Interviewer: How does an antibody grip a surface where charged side chains, exposed backbone and oily patches lie side by side? That is the problem on this DUF433 domain-containing protein from Nostoc.

The target sequence: MDWRQYIHSDPKILLGKPTVKGTRLSVEFLLGLFAAGWTQQQVLENYPTLSSEALRAVFTFTAECMREESLYTLPLLSEAG

The starting antibody Fv: VH: QVQLVQSGAEVKKPGSSVKVSCKASGGTFSYGEVSWVRQAPGQGLEYLGYILPFEEYANYNEKFKGRVTITADKSTSTAYMELSSLRSEDTAVYYCARHGAPGMTTRTPKYVWGQGTMVTVSS VL: DVVMTQSPLSLPVTLGQPASISCRSSQSLLNSNGTNSLNWFQQRPGQSPRRLIYKVSTRDSGVPDRFSGSGSGTDFTLKISRVEAEDVGVYYCMQPQEFTDTFGQGTKLEIK

In silico complex, binder last:
């Protein structure tokens, strides 16, 4: 899917954090809900400005960011040498 | 159960400020949105603004920008609304409303309103 | 800002009869992620408001099925199929757009 249809950055919304268009919900916040054990149904019921397509776009965007960003720069334990 | 308990009624003089508190219980405060809405006697609902505690971000209805400040304290699960330079037309019941805040149970978060706080501005 | 206009502002209804409340927005409420976002609130006398309907037509938890919402774009309707005594109060539409929310003026429902 093309996540660019659903996710944008607007300096007037959350200081330009990636957010779902038409909402004030950041990608970071929504991922945090899933990490806290929320289901998609619970998210959509509690944040009704979202669509299921927008939530899929959150994961597509994040997966693309992980592929293109060096998440693997996370510190390895105690490997200064 | 998500509940919102607001601070008590206040009587204020013109030109002063008021700070209304809204304590959330029965849910995770950080993930919710807290909105503030007022209702002058015999009038409709008027939106003031919101805070997103997770984002540490507030935004305001343009009508009140410069006079309203909305803050939150995650450690006490409490949101605050402060309105400055009070006028008689600011006499109203002030409500907080919370939406999307999960509790310890995943079925807690609904659109919930506080009981309201009467603010009377008179000489 | 989006302006929300309700009609009628006063609605006397005979018990057991239907009621209909209209809400019009100055801009389309279909947001860019494909969701129509329009809420309806009820405020009974002396009480805080409560949400009845969200996403135009979805009843909130505990809301009787005699309440229904419909509409799209700029024109929306709340219907009560058979008015009961506990339905007395003021009804507000509200749009929850990305910047700020706005309410309609309210419709006061009374029993004749």

Designer: It has to balance polar pairing with nonpolar fit. Every structure and every verdict on binding here is computed, not measured. I label antibody residues heavy or light, numbered sequentially along each chain; unlabelled residues are the target's.

Interviewer: Would you expect the first trial, heavy p.Pro102Asn + p.Gly103Lys, to loosen the antibody's hold?

Designer: No, the predicted hold is much tighter, and this becomes the running best. In CDR-H3, heavy 102 trades packing on Trp38 for a backbone hydrogen bond to Asn46. Heavy 103, previously without a steady contact, now lies against Gly37 and Trp38 and hydrogen-bonds to Ala36's backbone and, through its own backbone, to Gln42. Lysine's long stem and polar tip plausibly suit this mixed patch, though the substitutions share the credit.

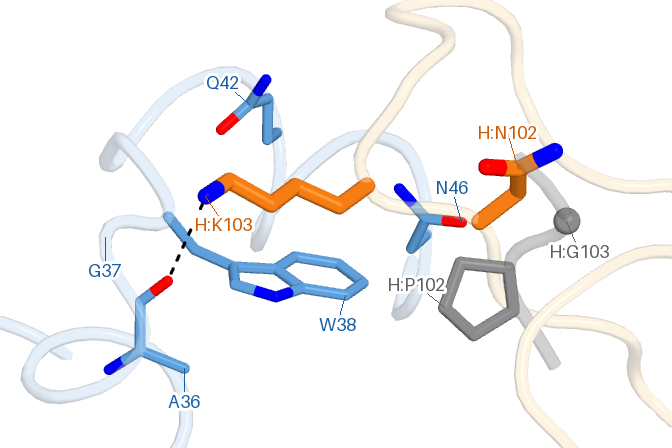
Heavy p.Pro102Asn + p.Gly103Lys near Ala36, Trp38, Gln42 and Asn46, with old side chains overlaid in gray, new ones orange and target residues blue. Dashes in these pictures mark polar contacts in a single prediction; only those that persist from model to model count as bonds in the text.

Interviewer: Is binding preserved with light p.Lys55Phe + p.Glu98Phe?

Designer: No, predicted binding is sharply reduced. Light 55, in CDR-L2, gives up its hydrogen bond to Pro48's backbone and rests on Thr49. Light 98, in CDR-L3, leaves Ile13, Gly22 and Thr23 and only grazes Arg24. Phenylalanine's ring cannot replace side-chain hydrogen bonds, which may contribute, but neither substitution is isolated.

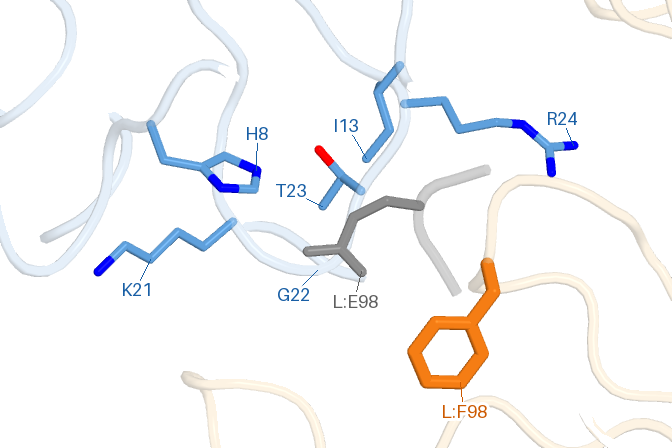
Light p.Glu98Phe near Ile13, Gly22, Thr23 and Arg24.

Interviewer: How does heavy p.His99Asn + p.Pro109Arg change affinity?

Designer: It probably leaves predicted affinity unchanged. In CDR-H3, heavy 99 loses a hydrogen bond to Asn46's backbone and packing on Tyr47 and Pro48, while heavy 109 leaves Asn46. A new bond from heavy Tyr47 to Arg24 may compensate. Ties are not carried forward.

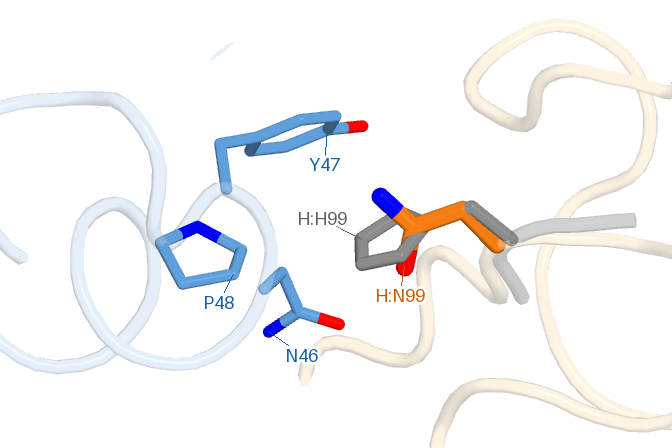
Heavy p.His99Asn beside Asn46, Tyr47 and Pro48.

Interviewer: Can you tell me whether heavy p.Tyr50Gly + light p.Lys55Tyr damages the interface?

Designer: Yes, binding is expected to suffer. Glycine removes the CDR-H2 ring that lies against Arg24. Light Tyr55 still touches Pro48, but the hydrogen bond shifts to Thr49's backbone. Either the lost packing or the shifted bond could be responsible.

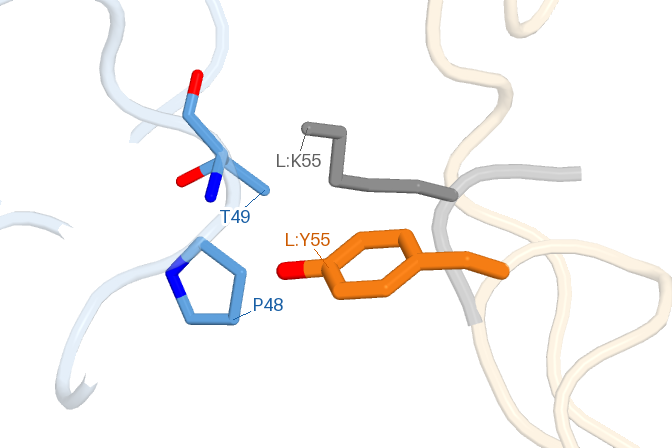
Light p.Lys55Tyr beside Pro48 and Thr49.

Interviewer: Rate light p.Ser32Gln + p.Asp101Glu as a modification.

Designer: Neutral, the predictions suggest. Light 32, in CDR-L1, goes from brushing Lys21 to hydrogen-bonding with it, without evident benefit. Light 101, in CDR-L3, keeps its salt bridge to Arg24, so either acid seems to serve.

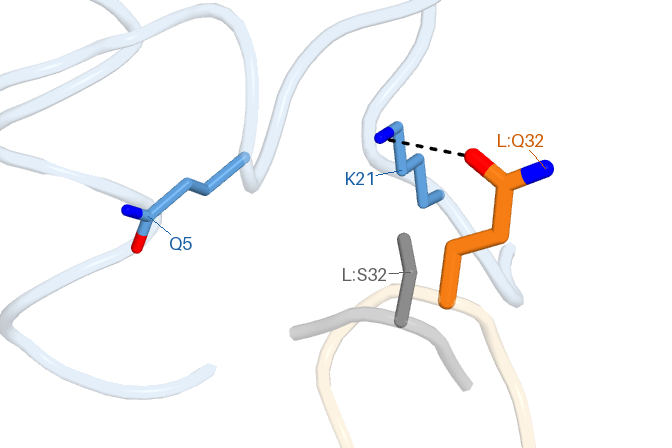
Light p.Ser32Gln near Gln5 and Lys21.

Interviewer: Can heavy p.Ala101Val + light p.Phe99Tyr out-bind the running best?

Designer: Yes, it is predicted to, and both substitutions are carried forward. In CDR-H3, heavy Val101 keeps alanine's contacts with Asn46 and Tyr47 and also reaches Trp38. In CDR-L3, light Tyr99 retains packing on Lys12 and Ile13 and adds a hydrogen bond to Asp10. Both modestly extend an existing fit, and either may drive the gain.

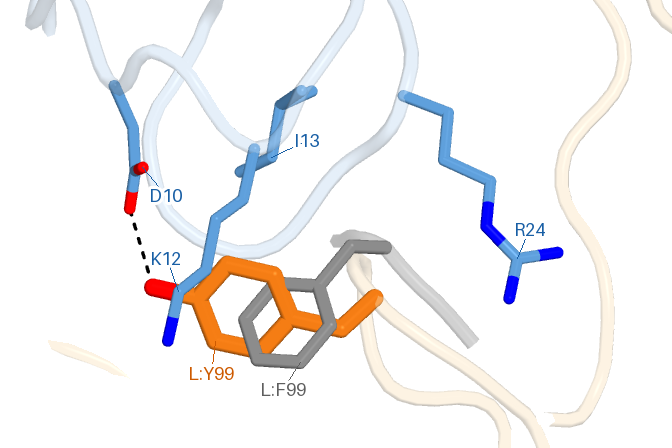
Light p.Phe99Tyr near Asp10, Lys12 and Ile13.

Interviewer: Would you expect heavy p.Phe54Trp + p.Tyr57Ile to loosen the hold?

Designer: Yes, the modelled hold loosens. In CDR-H2, heavy Trp54 stays on Phe29 and adds Glu28. Heavy Ile57 still meets Leu14 and Leu15 but lacks tyrosine's hydrogen bond to Lys12's backbone. Extra bulk perhaps cannot repay that polar loss.

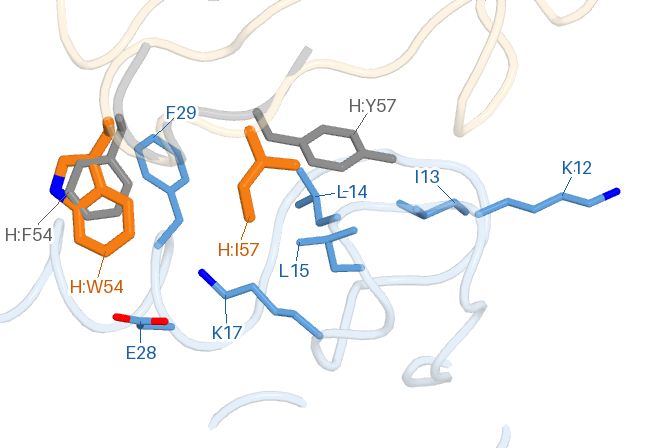
Heavy p.Phe54Trp + p.Tyr57Ile near Lys12, Leu14, Leu15, Glu28 and Phe29.

Interviewer: Is binding preserved with heavy p.Glu55Asp + p.Thr108Val?

Designer: No, computed binding falls steeply. Heavy Asp55, in CDR-H2, keeps the Lys17 salt bridge and Leu14 contact but loses the hydrogen bond to Ser26, presumably through shorter reach. Heavy Tyr57's bond to Lys12 also disappears. Heavy 108, in CDR-H3, has little contact to lose, so I suspect the shortened acid, without proof.

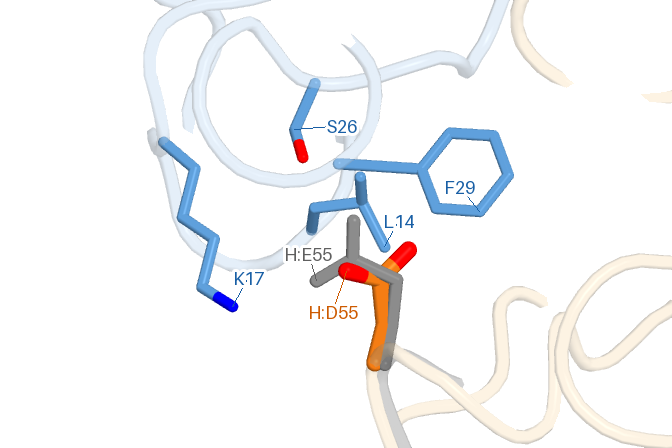
Heavy p.Glu55Asp near Leu14, Lys17 and Ser26.

Interviewer: How does light p.Asn31Gln + p.Ser32Ile change affinity?

Designer: Predicted affinity stays about level. Before and after, these CDR-L1 residues only skim the target around Gly22 and Lys21, which probably explains the indifference.

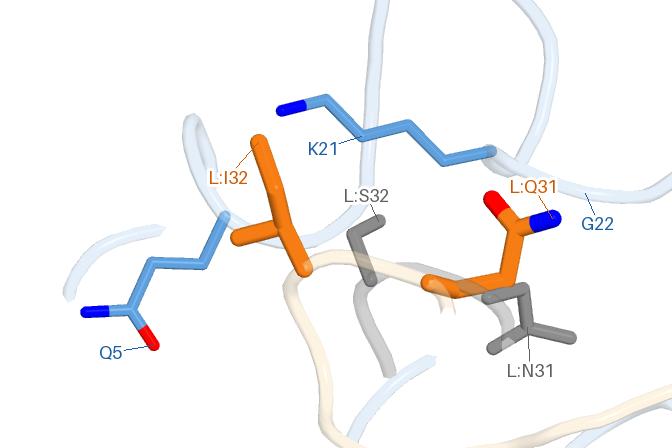
Light p.Asn31Gln + p.Ser32Ile near Gln5, Lys21 and Gly22.

Interviewer: Does light p.Gln97Phe + p.Glu98Asp damage the interface?

Designer: No, binding is expected to hold. Yet both CDR-L3 positions lose backbone hydrogen bonds to Arg24, and light Asp98 abandons Ile13, Gly22 and Thr23 to sit near the like-charged Asp10. Light Ser32 gains a bond to Lys21, but the contacts do not really explain the tie.

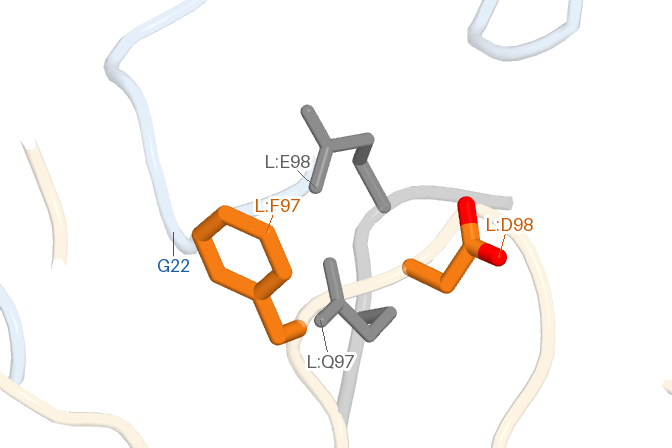
Light p.Gln97Phe + p.Glu98Asp near Gly22, with the old antibody laid onto the new pose.

Interviewer: Rate heavy p.Pro109Ser + light p.Thr100Tyr.

Designer: Most likely neutral, as modelled. Heavy 109 slips from packing on Asn46 to a glancing contact, and light 100, in CDR-L3, hardly reaches Arg24 with either side chain. Neither seems to bear much load.

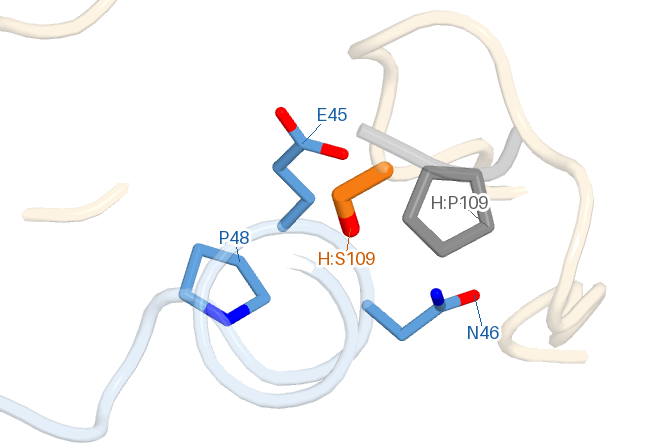
Heavy p.Pro109Ser near Glu45, Asn46 and Pro48.

Interviewer: Can heavy p.Phe54Ile + p.Glu55Trp out-bind the running best?

Designer: No, it is predicted to fall far short. Heavy Ile54 still meets Phe29, but heavy Trp55 moves onto Glu28 and Phe29, surrendering Leu14, the Lys17 salt bridge and the Ser26 hydrogen bond. Heavy Tyr57 again loses its bond to Lys12. Nonpolar bulk appears a poor replacement for this polar network.

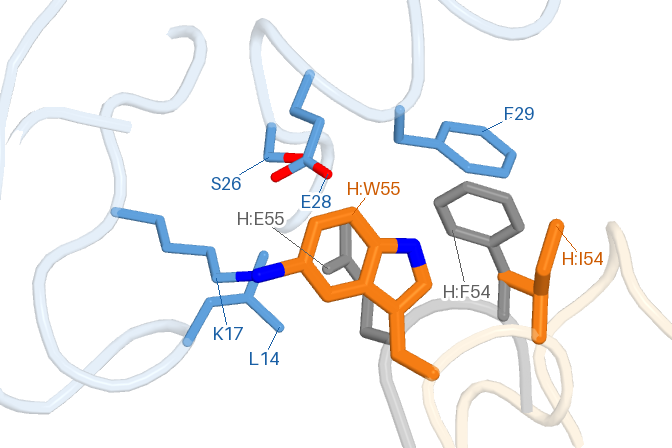
Heavy p.Phe54Ile + p.Glu55Trp near Leu14, Lys17, Ser26, Glu28 and Phe29.

Interviewer: Would you expect heavy p.Glu33Gln + p.Val101Trp to loosen the hold?

Designer: Yes, it loosens in the prediction. Heavy 33, in CDR-H1, exchanges its salt bridge with Arg24 for a hydrogen bond. Heavy Trp101 scarcely touches Trp38, Asn46 and Tyr47, where valine nestles. Lost charge, excess size or both may be the cause.

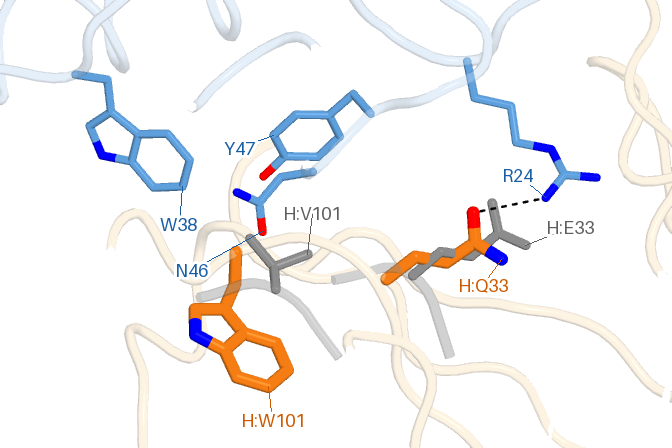
Heavy p.Glu33Gln + p.Val101Trp near Arg24, Trp38, Asn46 and Tyr47.

Interviewer: Is binding preserved with heavy p.Phe54Arg + p.Lys103Asn?

Designer: No, predicted binding is reduced. Heavy Arg54 remains against Phe29, though it brings charge to a nonpolar contact. Heavy Asn103 loses lysine's contacts with Ala36, Trp38 and Gln42, consistent with length mattering there, although the two effects cannot be separated.

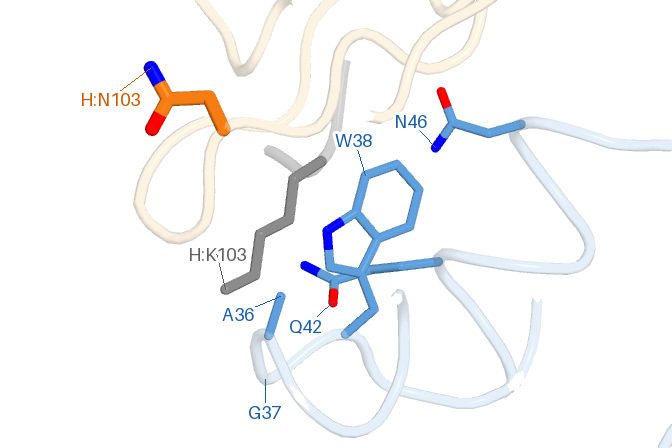
Heavy p.Lys103Asn near Ala36, Trp38 and Gln42.

Interviewer: How does heavy p.Thr106Leu + light p.Glu98Trp change affinity?

Designer: Computed affinity is essentially unchanged. Heavy 106, in CDR-H3, just brushes Glu45 either way. Light Trp98 keeps the backbone bond to Arg24 but sheds glutamate's other contacts. These may be dispensable, or offset by new hydrogen bonds from heavy Thr108 to Glu45 and light Ser32 to Lys21.

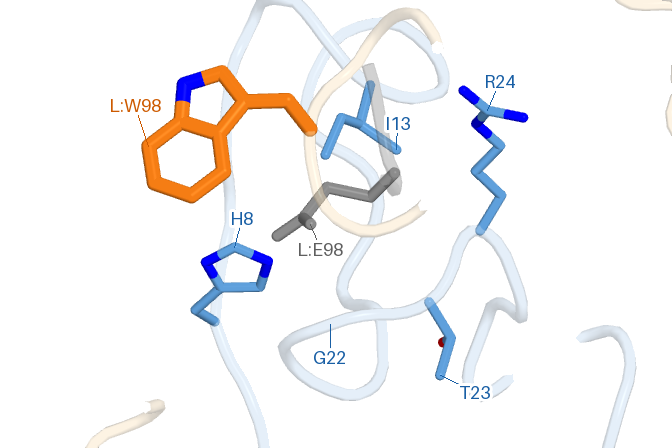
Light p.Glu98Trp near Ile13, Gly22, Thr23 and Arg24.

Interviewer: Which design comes out best overall?

Designer: The one carrying heavy p.Ala101Val + p.Pro102Asn + p.Gly103Lys + light p.Phe99Tyr, predicted to bind far better than the start.

Its sequence: VH: QVQLVQSGAEVKKPGSSVKVSCKASGGTFSYGEVSWVRQAPGQGLEYLGYILPFEEYANYNEKFKGRVTITADKSTSTAYMELSSLRSEDTAVYYCARHGVNKMTTRTPKYVWGQGTMVTVSS VL: DVVMTQSPLSLPVTLGQPASISCRSSQSLLNSNGTNSLNWFQQRPGQSPRRLIYKVSTRDSGVPDRFSGSGSGTDFTLKISRVEAEDVGVYYCMQPQEYTDTFGQGTKLEIK

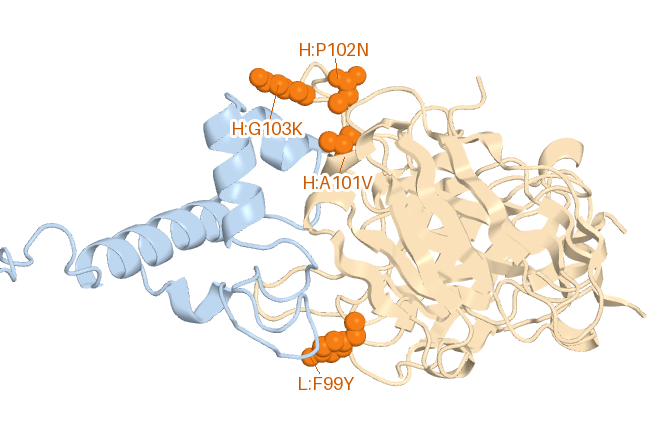
The final complex, with the target pale blue, the antibody pale orange and side chains that differ from the start as orange spheres.

Interviewer: So what does this target want from a binder?

Designer: Substitutions come in pairs here, so individual roles are inferences. Around Trp38 and Asn46, the predictions favor a compact nonpolar side chain at heavy 101, backbone hydrogen bonding from heavy Asn102 and a long lysine at heavy 103. Around Arg24, they favor acids at heavy 33 and light 101 and a ring at heavy 50. They also favor heavy Glu55 spanning Lys17 and Ser26, heavy Phe54 on Phe29, light Lys55 at Pro48, and tyrosines that both pack and hydrogen-bond at heavy 57 and light 99.

Light 31 and 32 and heavy 106 and 109 look tolerant. The predictions argue against shortening or removing the acid at heavy 55, stripping charge or packing from around Arg24, and oversizing heavy 101.